Target, DNA mismatch repair protein MutS from Spirochaetota (possibly a single domain): MRFSSSGRVRVDEPGVFRIEPGEELDLHHFSPRDAKNLVVDFIDDARAKGLARVRIVHGRGRSVLKSITLAALAAHPAVLSFHDDKANWGATIVHINIDK

Starting nanobody: QVQLQESGGGLVQAGGSLRLSCAASGSISSFHGMGWYRQAPGKEREFVAAIFRNGATGYADSVKGRFTISRDNAKNTVYLQMNSLKPEDTAVYYCAVTTWNLSNVLYWGQGTQVTVSS

A model of the two together, with the target as the first chain:
Amino acid sequence: MRFSSSGRVRVDEPGVFRIEPGEELDLHHFSPRDAKNLVVDFIDDARAKGLARVRIVHGRGRSVLKSITLAALAAHPAVLSFHDDKANWGATIVHINIDK
Amino acid sequence: QVQLQESGGGLVQAGGSLRLSCAASGSISSFHGMGWYRQAPGKEREFVAAIFRNGATGYADSVKGRFTISRDNAKNTVYLQMNSLKPEDTAVYYCAVTTWNLSNVLYWGQGTQVTVSS
Repeated sequence: MRFSSSGRVRVDEPGVFRIEPGEELDLHHFSPRDAKNLVVDFIDDARAKGLARVRIVHGRGRSVLKSITLAALAAHPAVLSFHDDKANWGATIVHINIDK
Repeated sequence: QVQLQESGGGLVQAGGSLRLSCAASGSISSFHGMGWYRQAPGKEREFVAAIFRNGATGYADSVKGRFTISRDNAKNTVYLQMNSLKPEDTAVYYCAVTTWNLSNVLYWGQGTQVTVSS
């Protein structure tokens, strides 16, 4: 996990990758009844921005927010795959089809 | 560009109510949320409440049940109804335009002072 101190990264250089996550949606302040629409809108926006990898924070363990999030991701046509973030995070990493 | 114009701050006794307003002008169609943050003397600015374009609302734990955020679509204005005010709510309240991450604010208002006396 490296943060670029220069703020300028040449994306055309072979072997130099942007490791920074795209955008993150944090659901913990929101009602579970809003979670599905938030997830869908977030993924649509990320796809429109060309972000192939994003994170959604929903809380640890088996929670209502996690269940709603995973169901929305499974149903979303632009989602290629998703998996738990590393241990000690209540988050899911999402891989998005950005091909047009 | 976005300009945010806040109003409604003031002095109120504990247990009282205030309603803050924030009128937004400019190109806001691409932003995901508007909300309120606050900063008490000597403290970091903290999230209070937000409302997203799809109608979703979020609140900090410290204000849930006491504060309500709403918006008037016709006037491009968001409101914060603050009930059951406590001295701990004393702060400068800032209107903001946010991203999906409420820690990432794109535009700030000038702030309006709220002072809650005991």

The site on the target comprised a loop (P21, G22), a strand (E24 to D26), a second loop (H29 to S31) and a helical face (D34, N37, L38, D41, F42, D45), mixing hydrophobic side chains with many acidic ones. Both chains were numbered sequentially, without an antibody numbering scheme. Every structure and binding outcome here was computed, and nothing was measured.

In the starting binder, W100 of CDR3 lay against target E23, L25, D41, F42 and D45 and hydrogen-bonded to D45, as did H32 of CDR1. In CDR2, F52 and A56 covered target F30 and L38, N54 hydrogen-bonded to D41, and the Y59 backbone bonded to H29. Binder F47 and L102 also met the H29 loop. Mutations below are always in the binder, and this sequence was the first working design.

Trial 1 made T57I and G58V, and the complex was likely far looser than with the working design. V58 pressed against target H29 and F30, which glycine had only grazed, while I57 lost threonine's faint contacts. The binder shifted, bringing CDR3 onto D26 but separating H32 from D45, F47 from H29 and F52 from L38. Added bulk may have levered it out of place.

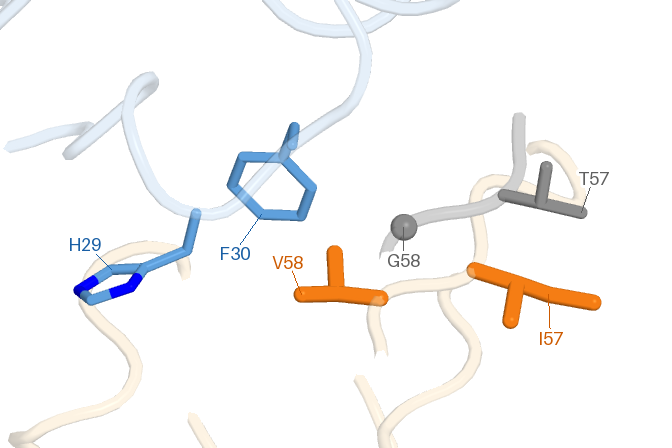
G58V and T57I near target H29 and F30, with old side chains gray, new ones orange and target residues blue. Throughout, dashed lines are the polar contacts of just the one model drawn; the discussion ignores those that don't recur across predictions.

Trial 2 combined H32K, A56R and W100K. Of the two designs, the working design was by far the better predicted binder. The variant could not be placed reliably, so its contacts were unknown. Positive charges might seem suited to an acidic site, but they replaced the tryptophan covering target L25 and F42 and the small alanine beside F30 and L38.

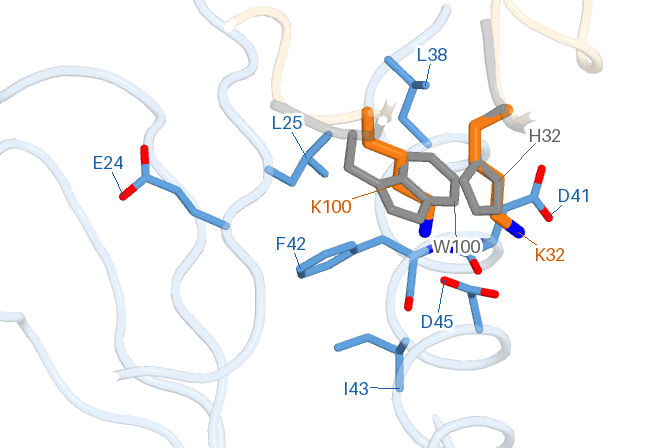
W100K and H32K laid onto the earlier pose, with target L25, D41, F42 and D45.

Trial 3 introduced N54I, G58S and W100I, after which the complex was modelled as much less stable. No dependable binding geometry emerged. Isoleucine is hydrophobic, but its side chain could replace neither the hydrogen bond from N54 to target D41 nor that from W100 to D45.

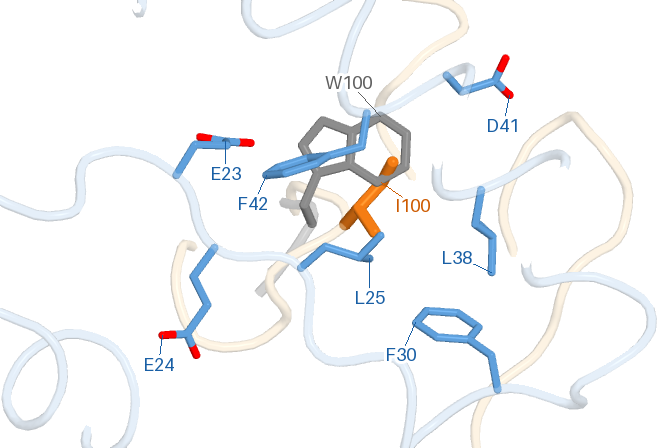
W100I among target L25, L38, D41 and F42.

In trial 4, G58V with W100H produced much looser predicted binding than the working design. The pose was again uncertain. Histidine offers a ring and a hydrogen-bond donor, though less surface than tryptophan for target L25 and F42. G58V had also featured in trial 1, so either mutation could have been responsible.

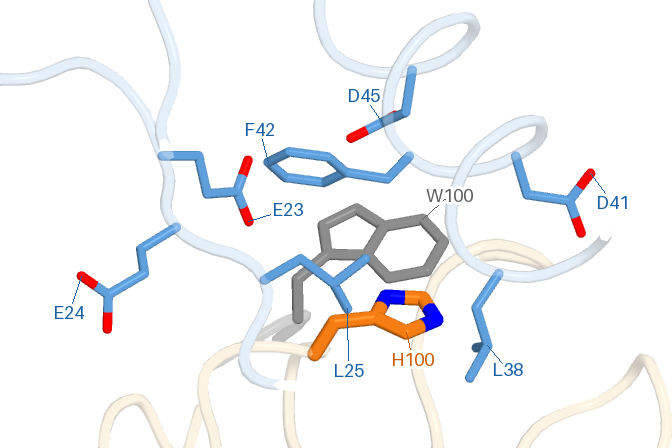
W100H laid onto the earlier pose, beside target L25, F42 and D45.

The trial 5 binder carried H32N, T57Y and W100R, and was predicted to underperform the working design badly. Its position on the target was unresolved. Both of the original hydrogen-bond partners of target D45 had been replaced, and arginine was probably a poor substitute for a broad aromatic ring against F42.

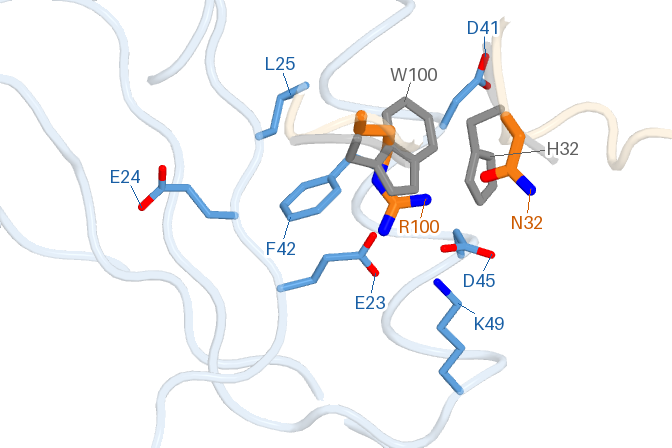
W100R and H32N laid onto the earlier pose, near target F42, D45 and K49.

Trial 6 made A56I, Y59E and W100H, and predicted affinity went down. I56 kept alanine's contacts, and E59 kept the bonds to target H29, which use the binder's backbone. H100 still reached D41 and F42 but lost E23, L25 and D45, suggesting that the smaller ring underfilled the site. The binder shifted, bringing F31 onto target D44 and D45 while H32 lost its bond to D45 and F52 left L38.

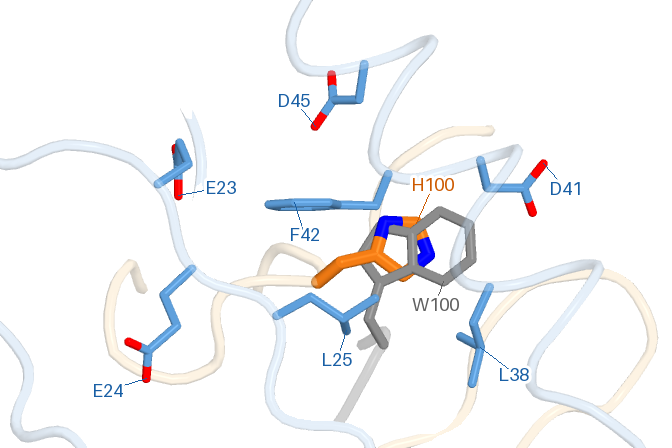
W100H with target E23, L25, D41, F42 and D45.

Trial 7 paired L102P with N104D, and the complex was likely tighter than with the working design. P102 kept leucine's contact with target F30 but not H29, and D104 brushed P21, where asparagine had made no lasting contact. Elsewhere, the W100 backbone bonded to the backbone of target D26, N101 settled against D26, and F52 reached L25. Proline may have stiffened CDR3 in a shape suited to the strand, though it was not tested alone. Both mutations entered the working design.

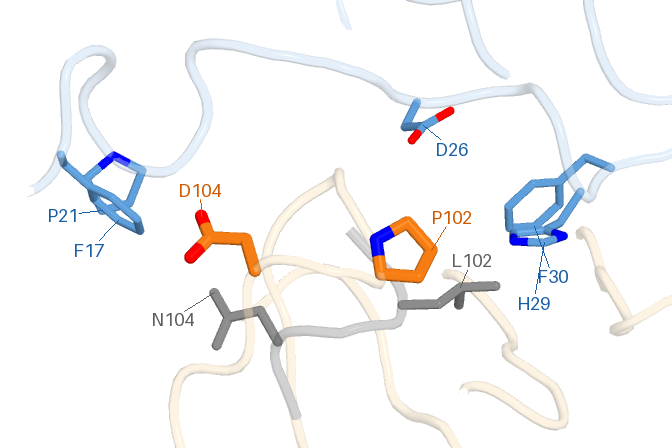
L102P and N104D near target P21, D26, H29 and F30.

Trial 8 introduced H32Y and G58F, and of the two designs the updated working design was expected to bind far better. The variant had no trustworthy pose. H32 had been hydrogen-bonding to target D45 and K49, and a phenyl ring at 58 probably found little room beside H29 and F30.

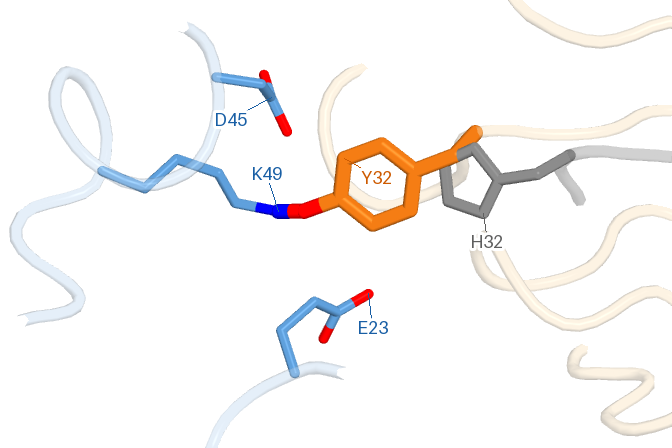
H32Y near target E23, D45 and K49.

Following A56H and N101E in trial 9, the complex was computed to be much less stable. The binder's placement was unclear. Histidine may have fitted poorly in alanine's spot against target F30, D34 and L38, while glutamate removed the amide of N101, which had been hydrogen-bonding to E24.

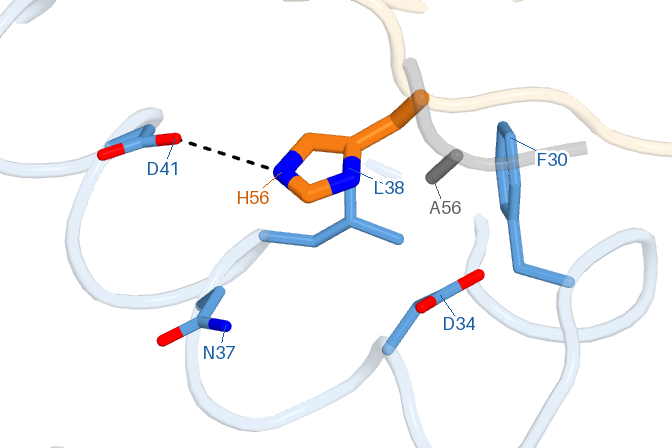
A56H among target F30, D34, N37, L38 and D41.

In trial 10, T57P with N101D produced predicted binding about equivalent to the working design's. P57 skimmed the target as threonine had, and A56 lost contact with F30. D101 stayed against target D26, but gave up the hydrogen bond to E24 and sat close to both negative charges. The contacts did not explain why this cost so little. Neither mutation was kept.

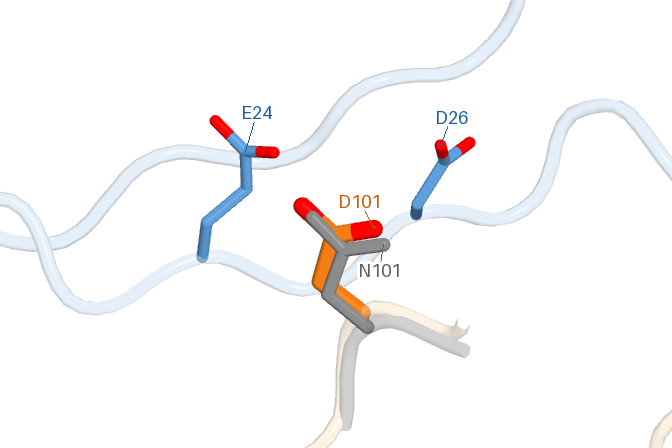
N101D beside target E24 and D26.

The trial 11 binder, carrying G58D and D104G, was predicted to fall far short of the working design. No reliable complex was obtained. D104 had only a light contact with target P21 to lose, although glycine could have loosened CDR3. The stronger suspect was G58D, since every variant replacing that glycine had fared very poorly.

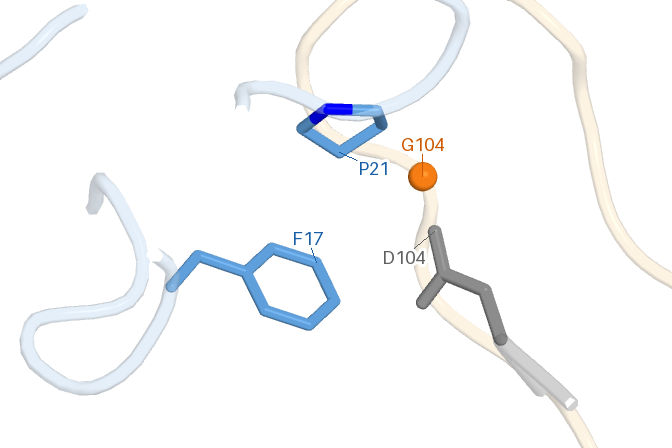
D104G laid onto the earlier pose, near target F17 and P21.

Trial 12 combined Y59Q, W100Q and D104E, and predicted affinity dropped sharply. The new contacts could not be assigned. Position 59 had kept its backbone bonds as glutamate, and D104E preserved the charge, so the likeliest cause was losing the tryptophan ring from target L25 and F42.

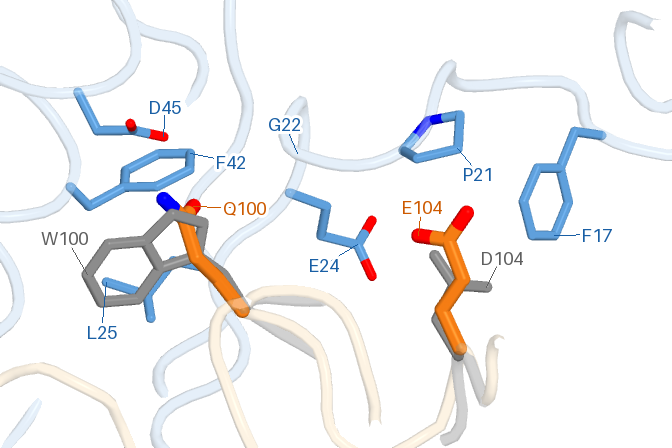
W100Q and D104E laid onto the earlier pose, with target P21, L25, F42 and D45.

Trial 13 made T99I and N101R, and the complex was likely looser than with the working design. R101 formed a salt bridge with target E24 but left D26, and I99 only grazed G22. Binder F31 gained contacts along the helix, while H32 lost its bonds to D45 and K49 and F52 left L25. The salt bridge apparently did not make up for those losses.

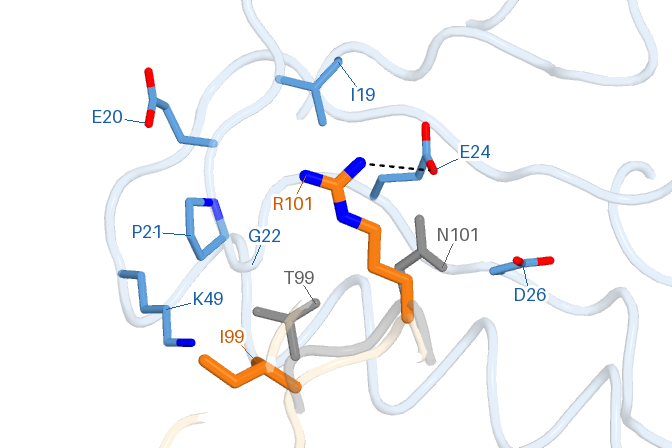
N101R and T99I near target P21, G22, E24 and D26.

Trial 14 introduced H32Y, A56S and G58W. Between this variant and the working design, the prediction strongly favored the working design. The variant's pose was indeterminate. As in trial 8, H32Y came with a large ring at 58, so the loss of histidine could not be separated from probable crowding at target H29 and F30.

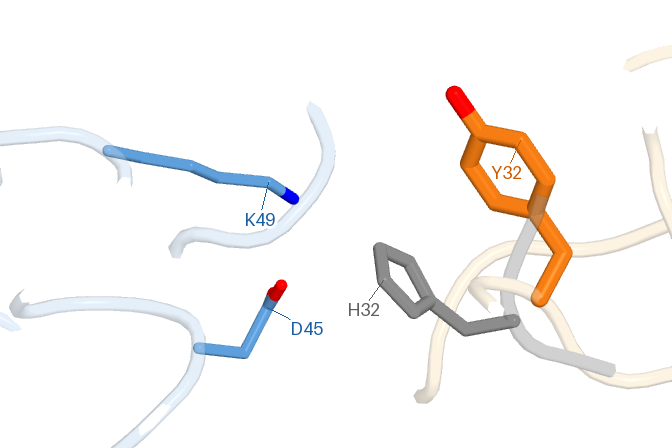
H32Y laid onto the earlier pose, beside target D45 and K49.

Following H32P, M34V and N54M in trial 15, the complex was modelled as more stable. P32 gave up histidine's hydrogen bonds, and position 34 stayed off the interface. M54 traded a hydrogen bond to target D41 for broader contact with D41, D44 and D45. The binder shifted so that R53 formed a salt bridge with D45, albeit near the like-charged K49, and F47 reached F30. F52 left L25, and A56 left F30 and D34. Arginine seemed to have taken over histidine's role at D45, and all three mutations were carried forward.

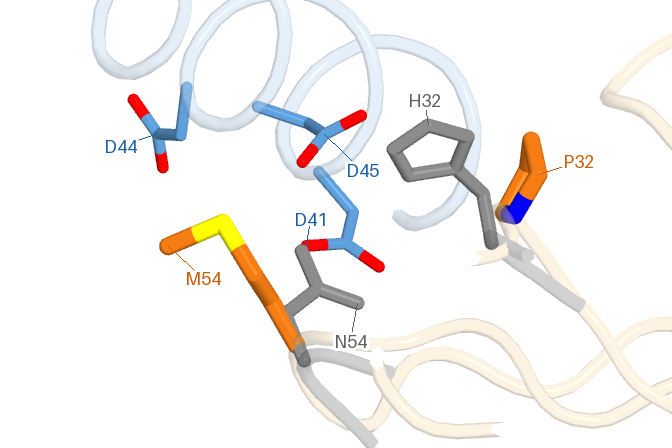
N54M and H32P with target D41, D44 and D45, the old binder laid onto the new pose.

In trial 16, F52M with T99Y produced tighter predicted binding than the working design. M52 kept phenylalanine's contacts with target F30 and L38. Y99 lay against P21 and G22, a surface suited to a flat ring, which threonine had no longer been holding. In another shift, M54 moved from D44 onto N37 and L38, R53 drew against D45 and away from K49, and F47 left F30. The added ring and the flexible methionine may both have helped, and both were kept.

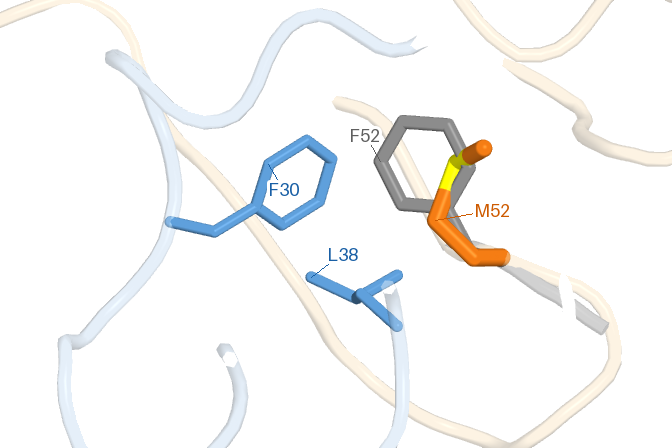
F52M against target F30 and L38, the old binder laid onto the new pose.

The trial 17 binder carried P32K and Y99W, and was predicted to underperform the working design. K32 formed a salt bridge with target D45, which proline had hardly touched, but sat close to K49. W99 kept tyrosine's contacts, and W100 gained G22. Repulsion from K49 or the loss of proline's rigidity may have mattered, but the contacts did not settle the cause.

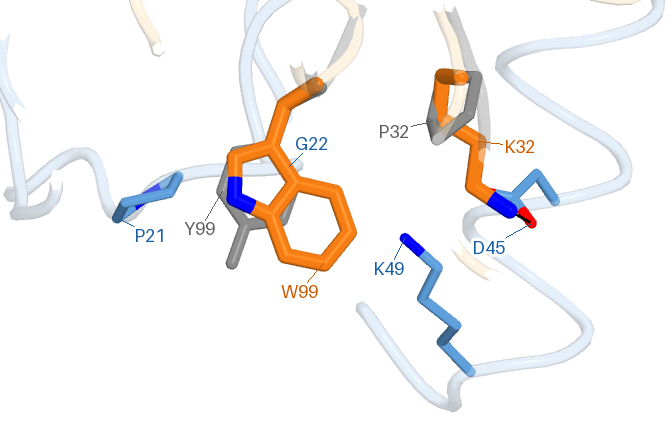
Y99W and P32K near target P21, G22, D45 and K49.

The best design overall came from trial 16 and carried H32P, M34V, F52M, N54M, T99Y, L102P and N104D. It was predicted to bind far better than the start, with a confidently modelled interface.

Final nanobody: QVQLQESGGGLVQAGGSLRLSCAASGSISSFPGVGWYRQAPGKEREFVAAIMRMGATGYADSVKGRFTISRDNAKNTVYLQMNSLKPEDTAVYYCAVTYWNPSDVLYWGQGTQVTVSS

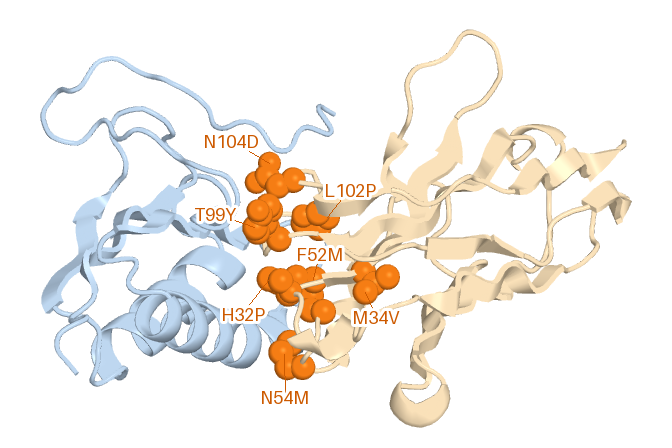
The whole final complex, with the target pale blue, the binder pale orange and side chains that differ from the start as orange spheres.

Against this target, the predictions favored a binder built around W100, whose ring covered target L25 and F42 and hydrogen-bonded to D45. They favored nonpolar side chains at 52, 54, 56 and 102 over target F30 and L38, tyrosine at 99 against P21 and G22, and R53 paired with D41 and D45. Backbone hydrogen bonds joined binder 59 to H29, 100 to D26 and 101 to E24, with the amide of N101 also bonding to E24.

The predictions disfavored every variant that replaced W100 or G58, although those changes always came with others. They also gave no support to adding positive charge simply because the site is acidic, since variants with new salt bridges from 32 or 101 were predicted to bind less well.